Interviewer: The target is a response regulator from Actinomycetes: MFVKRITVSVHATDELSRARFVRRLRELPEVRVVRGPGDVEVVLMGADDAAAAAELRRRARDGGAPVVLVAEELGETELMAVAEYGVRSVLWNRRLTQGRLARAVHAAAGCCPRLPLVTALM

The starting antibody Fv, numbered sequentially along each chain: VH: EVQLVQSGAEVKKPGASVKVSCKASGYTFTDHFMHWVRQAPGQGLEWIGYINPGDGYTTYRRKFQGRVTMTADTSTSTVYMELSSLRSEDTAVYYCARERGDGDYFDYWGQGTLVTVSS VL: DVQVTQSPSSLSASVGDRVTITCRSSQSFLQKIDGKYLSWYLHKPGKAPQLLIYEASNRASGVPDRFSGSGSGTDFTLTISSLQPEDFATYYCQQDDGRSATFGQGTKVEIK

A model of the two together, with the target as the first chain:
Amino acid sequence: MFVKRITVSVHATDELSRARFVRRLRELPEVRVVRGPGDVEVVLMGADDAAAAAELRRRARDGGAPVVLVAEELGETELMAVAEYGVRSVLWNRRLTQGRLARAVHAAAGCCPRLPLVTALM
Amino acid sequence: EVQLVQSGAEVKKPGASVKVSCKASGYTFTDHFMHWVRQAPGQGLEWIGYINPGDGYTTYRRKFQGRVTMTADTSTSTVYMELSSLRSEDTAVYYCARERGDGDYFDYWGQGTLVTVSS
Amino acid sequence: DVQVTQSPSSLSASVGDRVTITCRSSQSFLQKIDGKYLSWYLHKPGKAPQLLIYEASNRASGVPDRFSGSGSGTDFTLTISSLQPEDFATYYCQQDDGRSATFGQGTKVEIK
Repeated sequence: MFVKRITVSVHATDELSRARFVRRLRELPEVRVVRGPGDVEVVLMGADDAAAAAELRRRARDGGAPVVLVAEELGETELMAVAEYGVRSVLWNRRLTQGRLARAVHAAAGCCPRLPLVTALM
Repeated sequence: EVQLVQSGAEVKKPGASVKVSCKASGYTFTDHFMHWVRQAPGQGLEWIGYINPGDGYTTYRRKFQGRVTMTADTSTSTVYMELSSLRSEDTAVYYCARERGDGDYFDYWGQGTLVTVSS
Repeated sequence: DVQVTQSPSSLSASVGDRVTITCRSSQSFLQKIDGKYLSWYLHKPGKAPQLLIYEASNRASGVPDRFSGSGSGTDFTLTISSLQPEDFATYYCQQDDGRSATFGQGTKVEIK
């Protein structure tokens, strides 16, 4: 049985943070984590994370996949700049749940919550 | 089925504290944030804060910061809200409300606990 | 914190009327990005609040078709297409800005 999943790539300055987040994503049955370009790009941004900000600017400039930002703390000026770069969702790491993550990924991919899942198609 | 069952009504004097419990059943307790909301007589609904039962993290509305403490006991699937330094304005029905795991809305509510603060 | 203002604060209506309640939030950056963090609740005295609409426009399970929600950004509407006797209640919108939740002050719908 072959069912298309939403492909998601994860960018983080800190590799340990990236690896932990990838494990959370893999718990979503509708998601496939990829290392190259995916249907959705997740960017993890720590406090004062200039490397993550540069990555957002690069992705916005290059016209890539929709971005979901997972943030620890952003000021209003930083949030306005993030919106200008075409970020589709901002998730607060302290408020993050598997449900909120799934909703943000689906919304960024342009999918509804009722997209065909393996179980729903069988 | 999902149920949230709260502790019974309380009568307190000003300056005291009250601790209201909310026992959850019918779902995986640590998968959902638990919020507290109150309604004073003649007033609207007022959000107090939430707890993540999975790790104990809390967030409180600023006006309650310093007076409210929320805790969770995963062995009994119970959330507690303690409000200290009670005033007559704290007289209200207090509700626990479960956050849907994929969203920012409350799909199940406890039956409410009346807390009366009187001299 | 996001501020949320409902209008009207109360209204009188008859069974069968079309009722419209509006909810306006203070403009915030997150609303421009995620504009779906608004829900509607029904509340009757002596009962727990009941979810009607989530994510601005989705009816909760078991909610009759006469309830509909619309809007995005800062302006949202709850519509009851044909008011029924059980619909006389107080209605609240609630917005979550990703960190905290805020209820509107409520709209009491009374029998005329």

Designer: All structures and binding outcomes here come from computed predictions, not measurements.

Interviewer: What does heavy D104Y + light D34L do to binding?

Designer: It greatly enhances predicted binding and becomes the current lead. In CDR-H3, heavy 104 trades a salt bridge with target R103 for packing against target R95 and R100, plausibly because aromatic rings pair well with arginine. In CDR-L1, light 34 goes from no stable contact to resting on the target's hydrophobic V90 and W92. Backbone hydrogen bonds also form from heavy R100 to target R100 and from light D97 to target W92. Neither substitution can take sole credit.

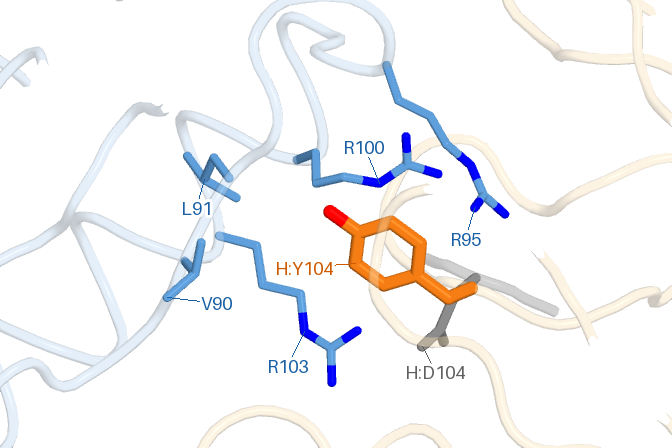
Heavy D104Y is shown with target V90, L91, R95, R100 and R103, with the old side chain gray, the new one orange and the target's residues blue. Only one of the repeated predictions is pictured each time, with dashes for its possible hydrogen bonds; the discussion ignores those that don't recur across predictions.

Interviewer: How would you categorise light D97I, in CDR-L3?

Designer: As strongly affinity-reducing in the prediction, so it is dropped. The aspartate has a backbone hydrogen bond to target W92, whereas the isoleucine variant cannot be placed reliably on the target. That bond alone hardly explains so large a loss.

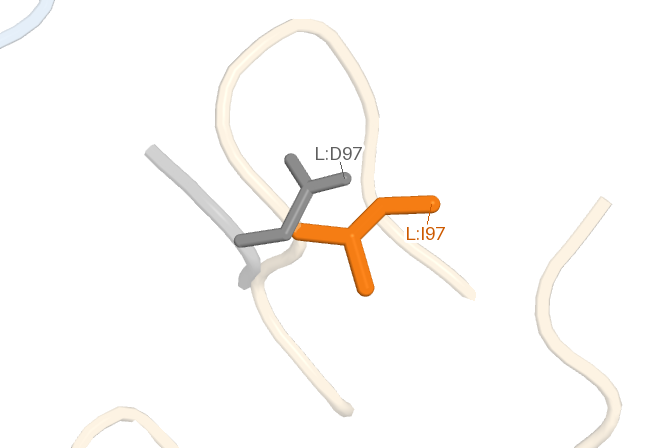
Light D97I is overlaid on the current lead's pose, with no target residue near enough to draw.

Interviewer: What is the impact of heavy G103L on binding strength?

Designer: Predicted strength is about the same, and the current lead stays. This CDR-H3 position keeps its backbone hydrogen bond to target R100, and leucine adds packing against target R103. However, heavy D102 and light D97 lose their backbone bonds to target R103 and W92, respectively, perhaps cancelling the gain.

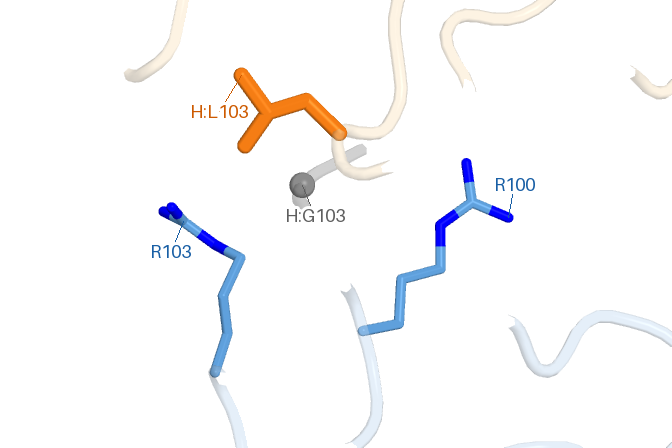
Heavy G103L is shown with target R100 and R103.

Interviewer: What does light D96W do?

Designer: It severely impairs modelled binding and is not kept. A salt bridge from CDR-L3 to target R95 gives way to packing. New contacts appear, including a hydrogen bond from heavy Y50 to that arginine, but heavy Y104 leaves it and light L34 leaves target V90. I infer that this spot needs a compact, negatively charged side chain.

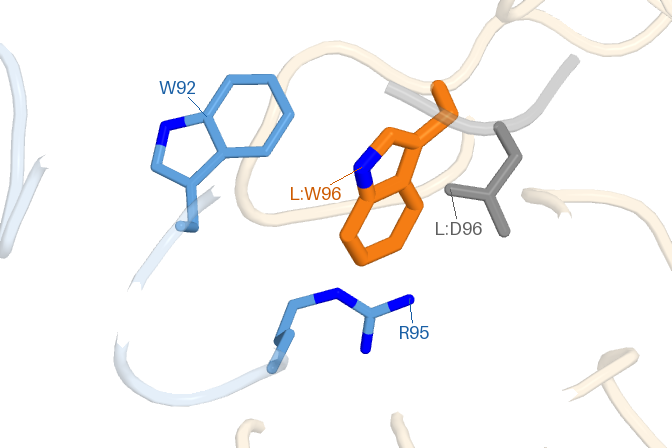
Light D96W is shown with target W92 and R95.

Interviewer: Where does heavy E99A + light R99L fall?

Designer: It is predicted to be sharply affinity-reducing, so the current lead stands. Heavy E99, in CDR-H3, forms salt bridges with target R95 and R100, while light R99, in CDR-L3, lies against target W92. No trustworthy pose emerges without them. Alanine cannot make those bridges, though either substitution could contribute.

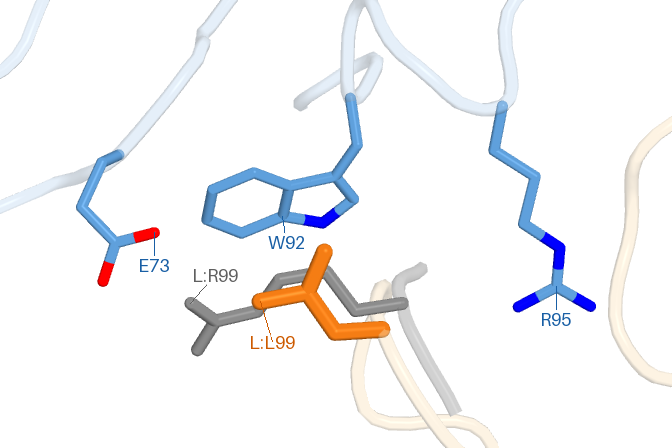
Light R99L is overlaid on the current lead's pose beside target E73, W92 and R95.

Interviewer: How does binding strength respond to heavy G103L + light D96G?

Designer: Computed strength falls steeply, and the pair is discarded. The variant has no dependable pose, and glycine cannot replace the salt bridge from light D96 to target R95. Since heavy G103L alone is about neutral, suspicion falls on light D96G.

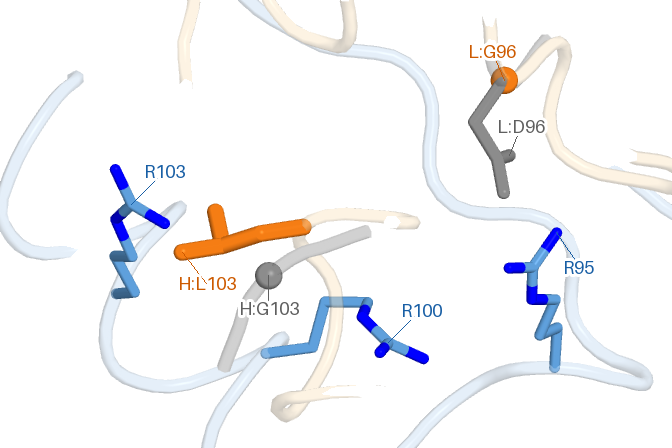
Heavy G103L + light D96G is overlaid on the current lead's pose beside target R95, R100 and R103.

Interviewer: What happens with light K32G?

Designer: It leaves predicted binding essentially unchanged and is not adopted. Neither lysine nor glycine holds a consistent target contact at this CDR-L1 position, which probably explains the tolerance.

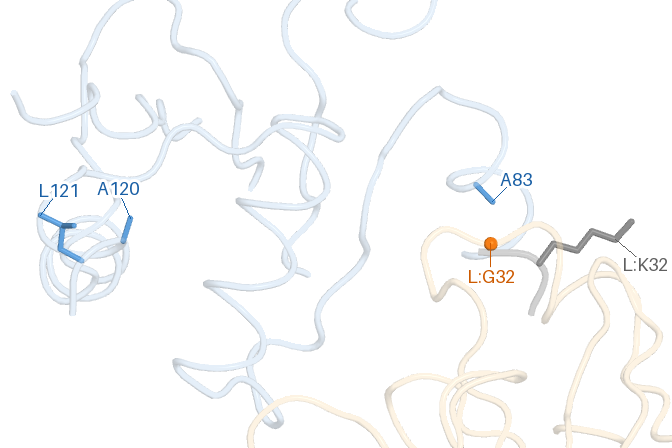
Light K32G is shown with target A83, A120 and L121.

Interviewer: How do you classify the round with heavy Y57T + heavy Y104K?

Designer: As strongly affinity-reducing by prediction, so both tyrosines stay. Heavy Y57, in CDR-H2, rests against target R94, and heavy Y104 against target R95 and R100. The variant's placement is uncertain. Lysine may be repelled by the arginines and threonine may be too short, but their effects cannot be separated.

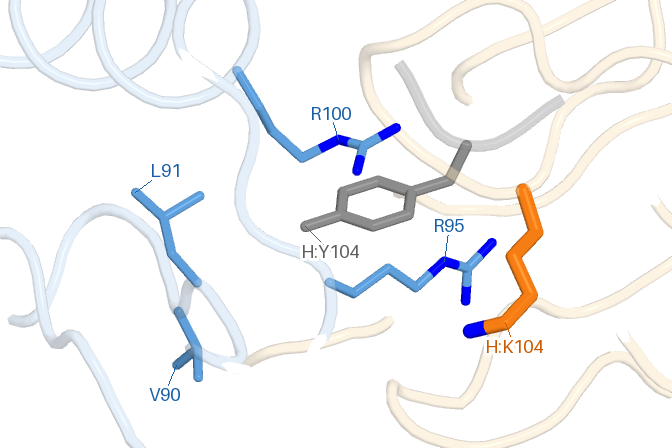
Heavy Y104K is overlaid on the current lead's pose beside target V90, L91, R95 and R100.

Interviewer: Does light L30I + light S100R alter binding strength?

Designer: Expected strength is largely unaffected, and the current lead remains. Isoleucine in CDR-L1 preserves leucine's hydrophobic contact with target L79, while light 100 in CDR-L3 only grazes target R95 with either side chain. The backbone bond from light D97 to target W92 disappears, suggesting that it is dispensable.

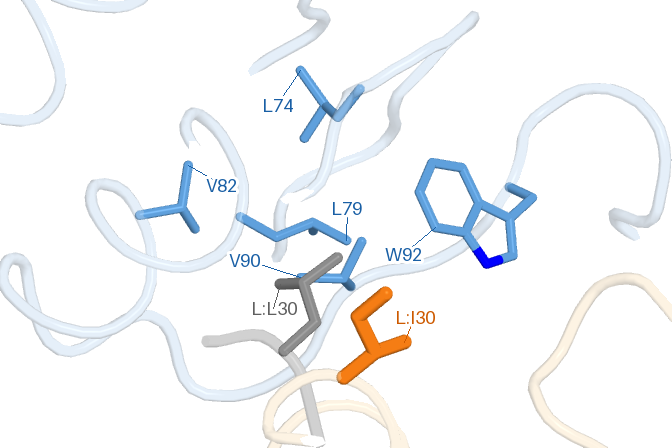
Light L30I is shown with target L74, L79, V82, V90 and W92.

Interviewer: What does heavy G101S + light E55Y do to binding?

Designer: It impairs predicted binding and is set aside. Heavy 101, in CDR-H3, retains its backbone hydrogen bond to target T97. In CDR-L2, light 55 loses its salt bridge to target R103, and tyrosine finds no lasting contact. That loss is the likelier cause, even though heavy D102 picks up a bridge to the same arginine.

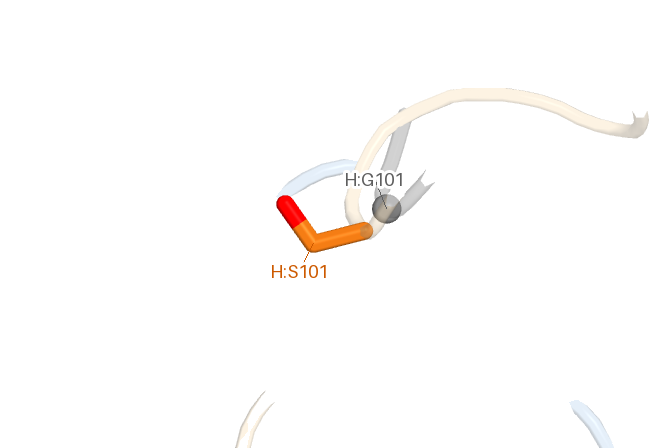
Heavy G101S is shown with no target residue near enough to draw.

Interviewer: Which category fits heavy G103S?

Designer: Affinity-enhancing in the prediction, and it becomes the current lead. Serine keeps the backbone hydrogen bond to target R100. Elsewhere, light F29 shifts from target M80 to V82, light L34 leaves target V90, and light K36 approaches the similarly charged target R103. These contacts do not clearly explain the gain. A small polar residue less flexible than glycine might steady the loop.

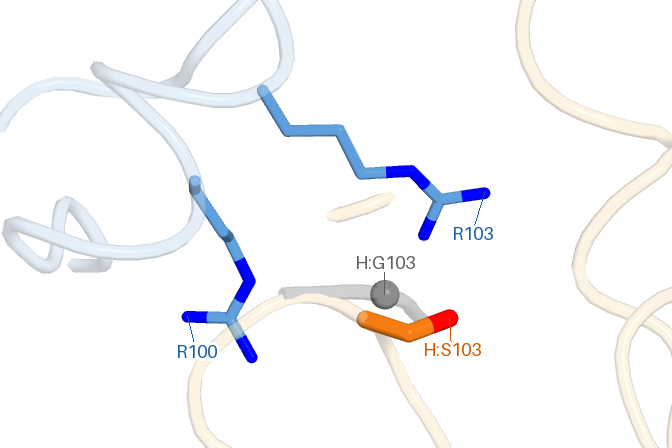
Heavy G103S is shown with target R100 and R103.

Interviewer: What impact does heavy H35N have?

Designer: Modelled binding strength hardly moves, so histidine stays. This CDR-H1 residue only brushes target R95, and asparagine makes no stable contact, so there seems little to lose.

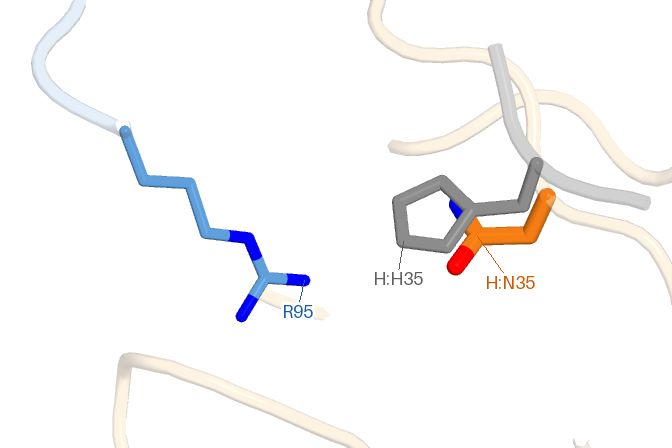
Heavy H35N is shown with target R95.

Interviewer: How does heavy D102A + light E55W affect binding?

Designer: It greatly impairs predicted binding and is not carried forward. Heavy D102, in CDR-H3, sits against target G99 and has a backbone hydrogen bond to target R103, the salt-bridge partner of light E55. The variant yields no reliable arrangement. Removing two acids near one arginine may be costly, as may tryptophan's bulk.

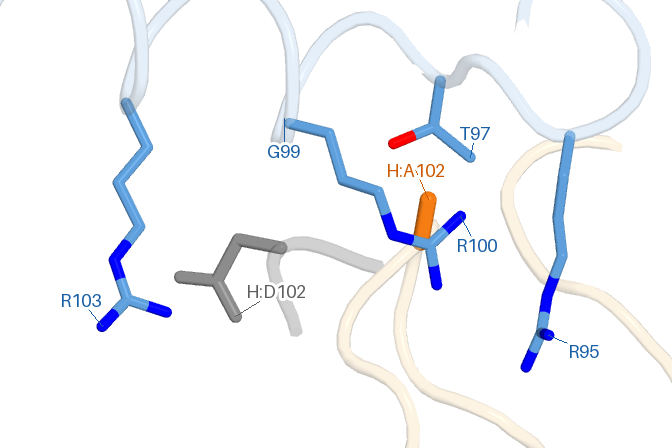
Heavy D102A is overlaid on the current lead's pose beside target R95, T97, G99, R100 and R103.

Interviewer: How would you categorise heavy H35W + light E55D?

Designer: As affinity-reducing in the model, so the current lead holds. Tryptophan makes fuller contact with target R95 than histidine does, but light D55 scarcely reaches target R103, and the salt bridge goes. CDR-L1 packing also rearranges. Glutamate's length may matter along with its charge, although this round does not isolate it.

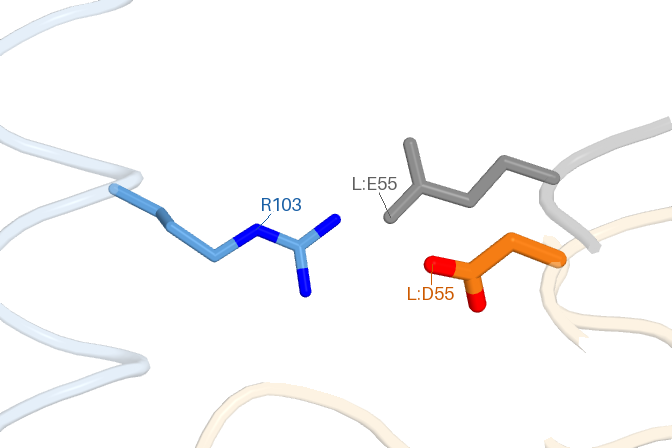
Light E55D is shown with target R103.

Interviewer: What happens to binding strength with heavy E99W + heavy Y104D?

Designer: It is predicted to decrease sharply, and neither substitution is kept. The glutamate that bridges target R95 and R100 and the tyrosine that lies against them are both gone, and no convincing pose remains. An acid at heavy 104 and a ring at heavy 99 apparently cannot stand in for the reverse arrangement.

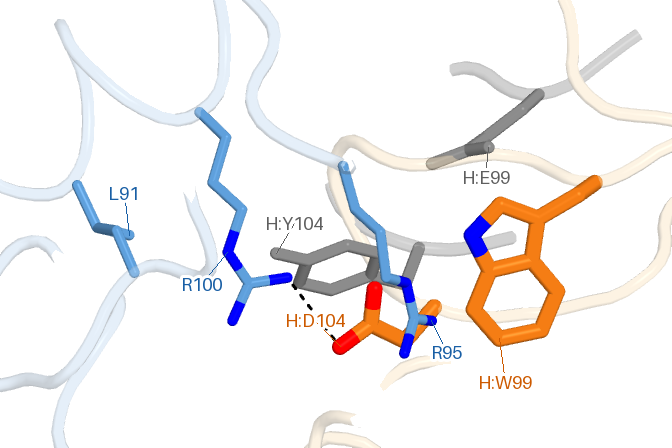
Heavy E99W + heavy Y104D is shown with target L91, R95 and R100.

Interviewer: What does heavy S103N + light R99H do?

Designer: It impairs computed binding, so the current lead is retained. Asparagine preserves the backbone bond to target R100, and histidine still rests on target W92. CDR-L1 shifts, with light L30 losing target L74 and W92 while light I33 and L34 gain contacts. Giving up the favorable serine may contribute, but the contacts do not settle the cause.

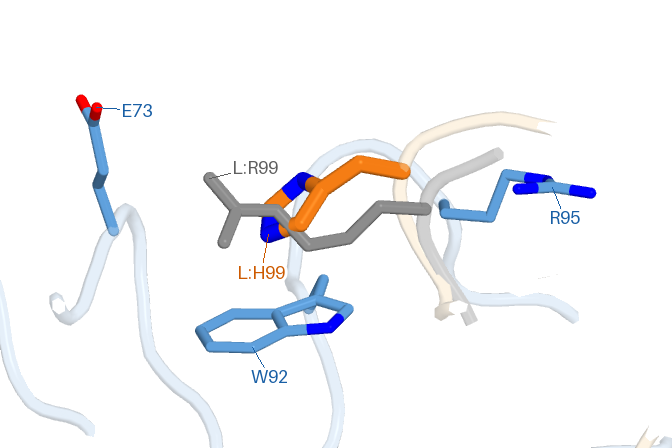
Light R99H is shown with target E73, W92 and R95.

Interviewer: Which design ranks best overall?

Designer: Heavy G103S + heavy D104Y + light D34L, which is predicted to bind far better than the start, with moderate confidence in its interface. Its sequence is: VH: EVQLVQSGAEVKKPGASVKVSCKASGYTFTDHFMHWVRQAPGQGLEWIGYINPGDGYTTYRRKFQGRVTMTADTSTSTVYMELSSLRSEDTAVYYCARERGDSYYFDYWGQGTLVTVSS VL: DVQVTQSPSSLSASVGDRVTITCRSSQSFLQKILGKYLSWYLHKPGKAPQLLIYEASNRASGVPDRFSGSGSGTDFTLTISSLQPEDFATYYCQQDDGRSATFGQGTKVEIK

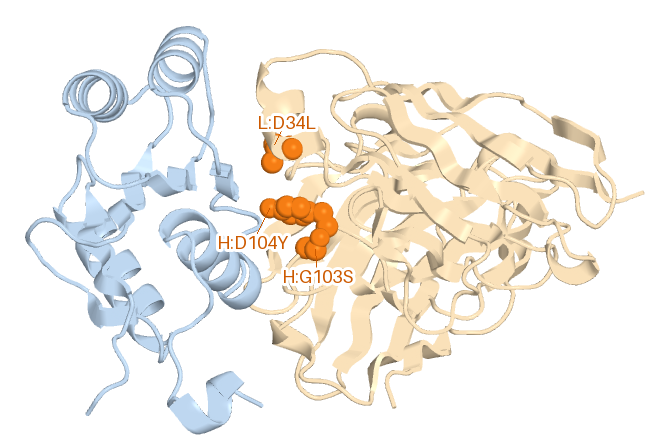
The whole final complex is shown with the target pale blue, the binder pale orange and the side chains that differ from the start as orange spheres.

Interviewer: What does this target want from a binder?

Designer: The predictions favor acids that reach its arginines: heavy E99 for target R95 and R100, light D96 for target R95, and light E55 for target R103. Of these, only light D96 is changed in isolation. They also favor aromatic packing from heavy Y104, introduced together with light L34, and a small serine at heavy 103.

Around that core, the rings of heavy F33, Y50 and Y57 cover target R94, R95 and T97. Hydrophobic light F29, L30 and I33 meet the target's L74, L79, V82, A83, V90 and W92, with light R99 also against that tryptophan.

The predictions argue against removing or shortening the bridging acids, replacing them with bulky rings, putting either charge at heavy 104, or exchanging light D97 for isoleucine.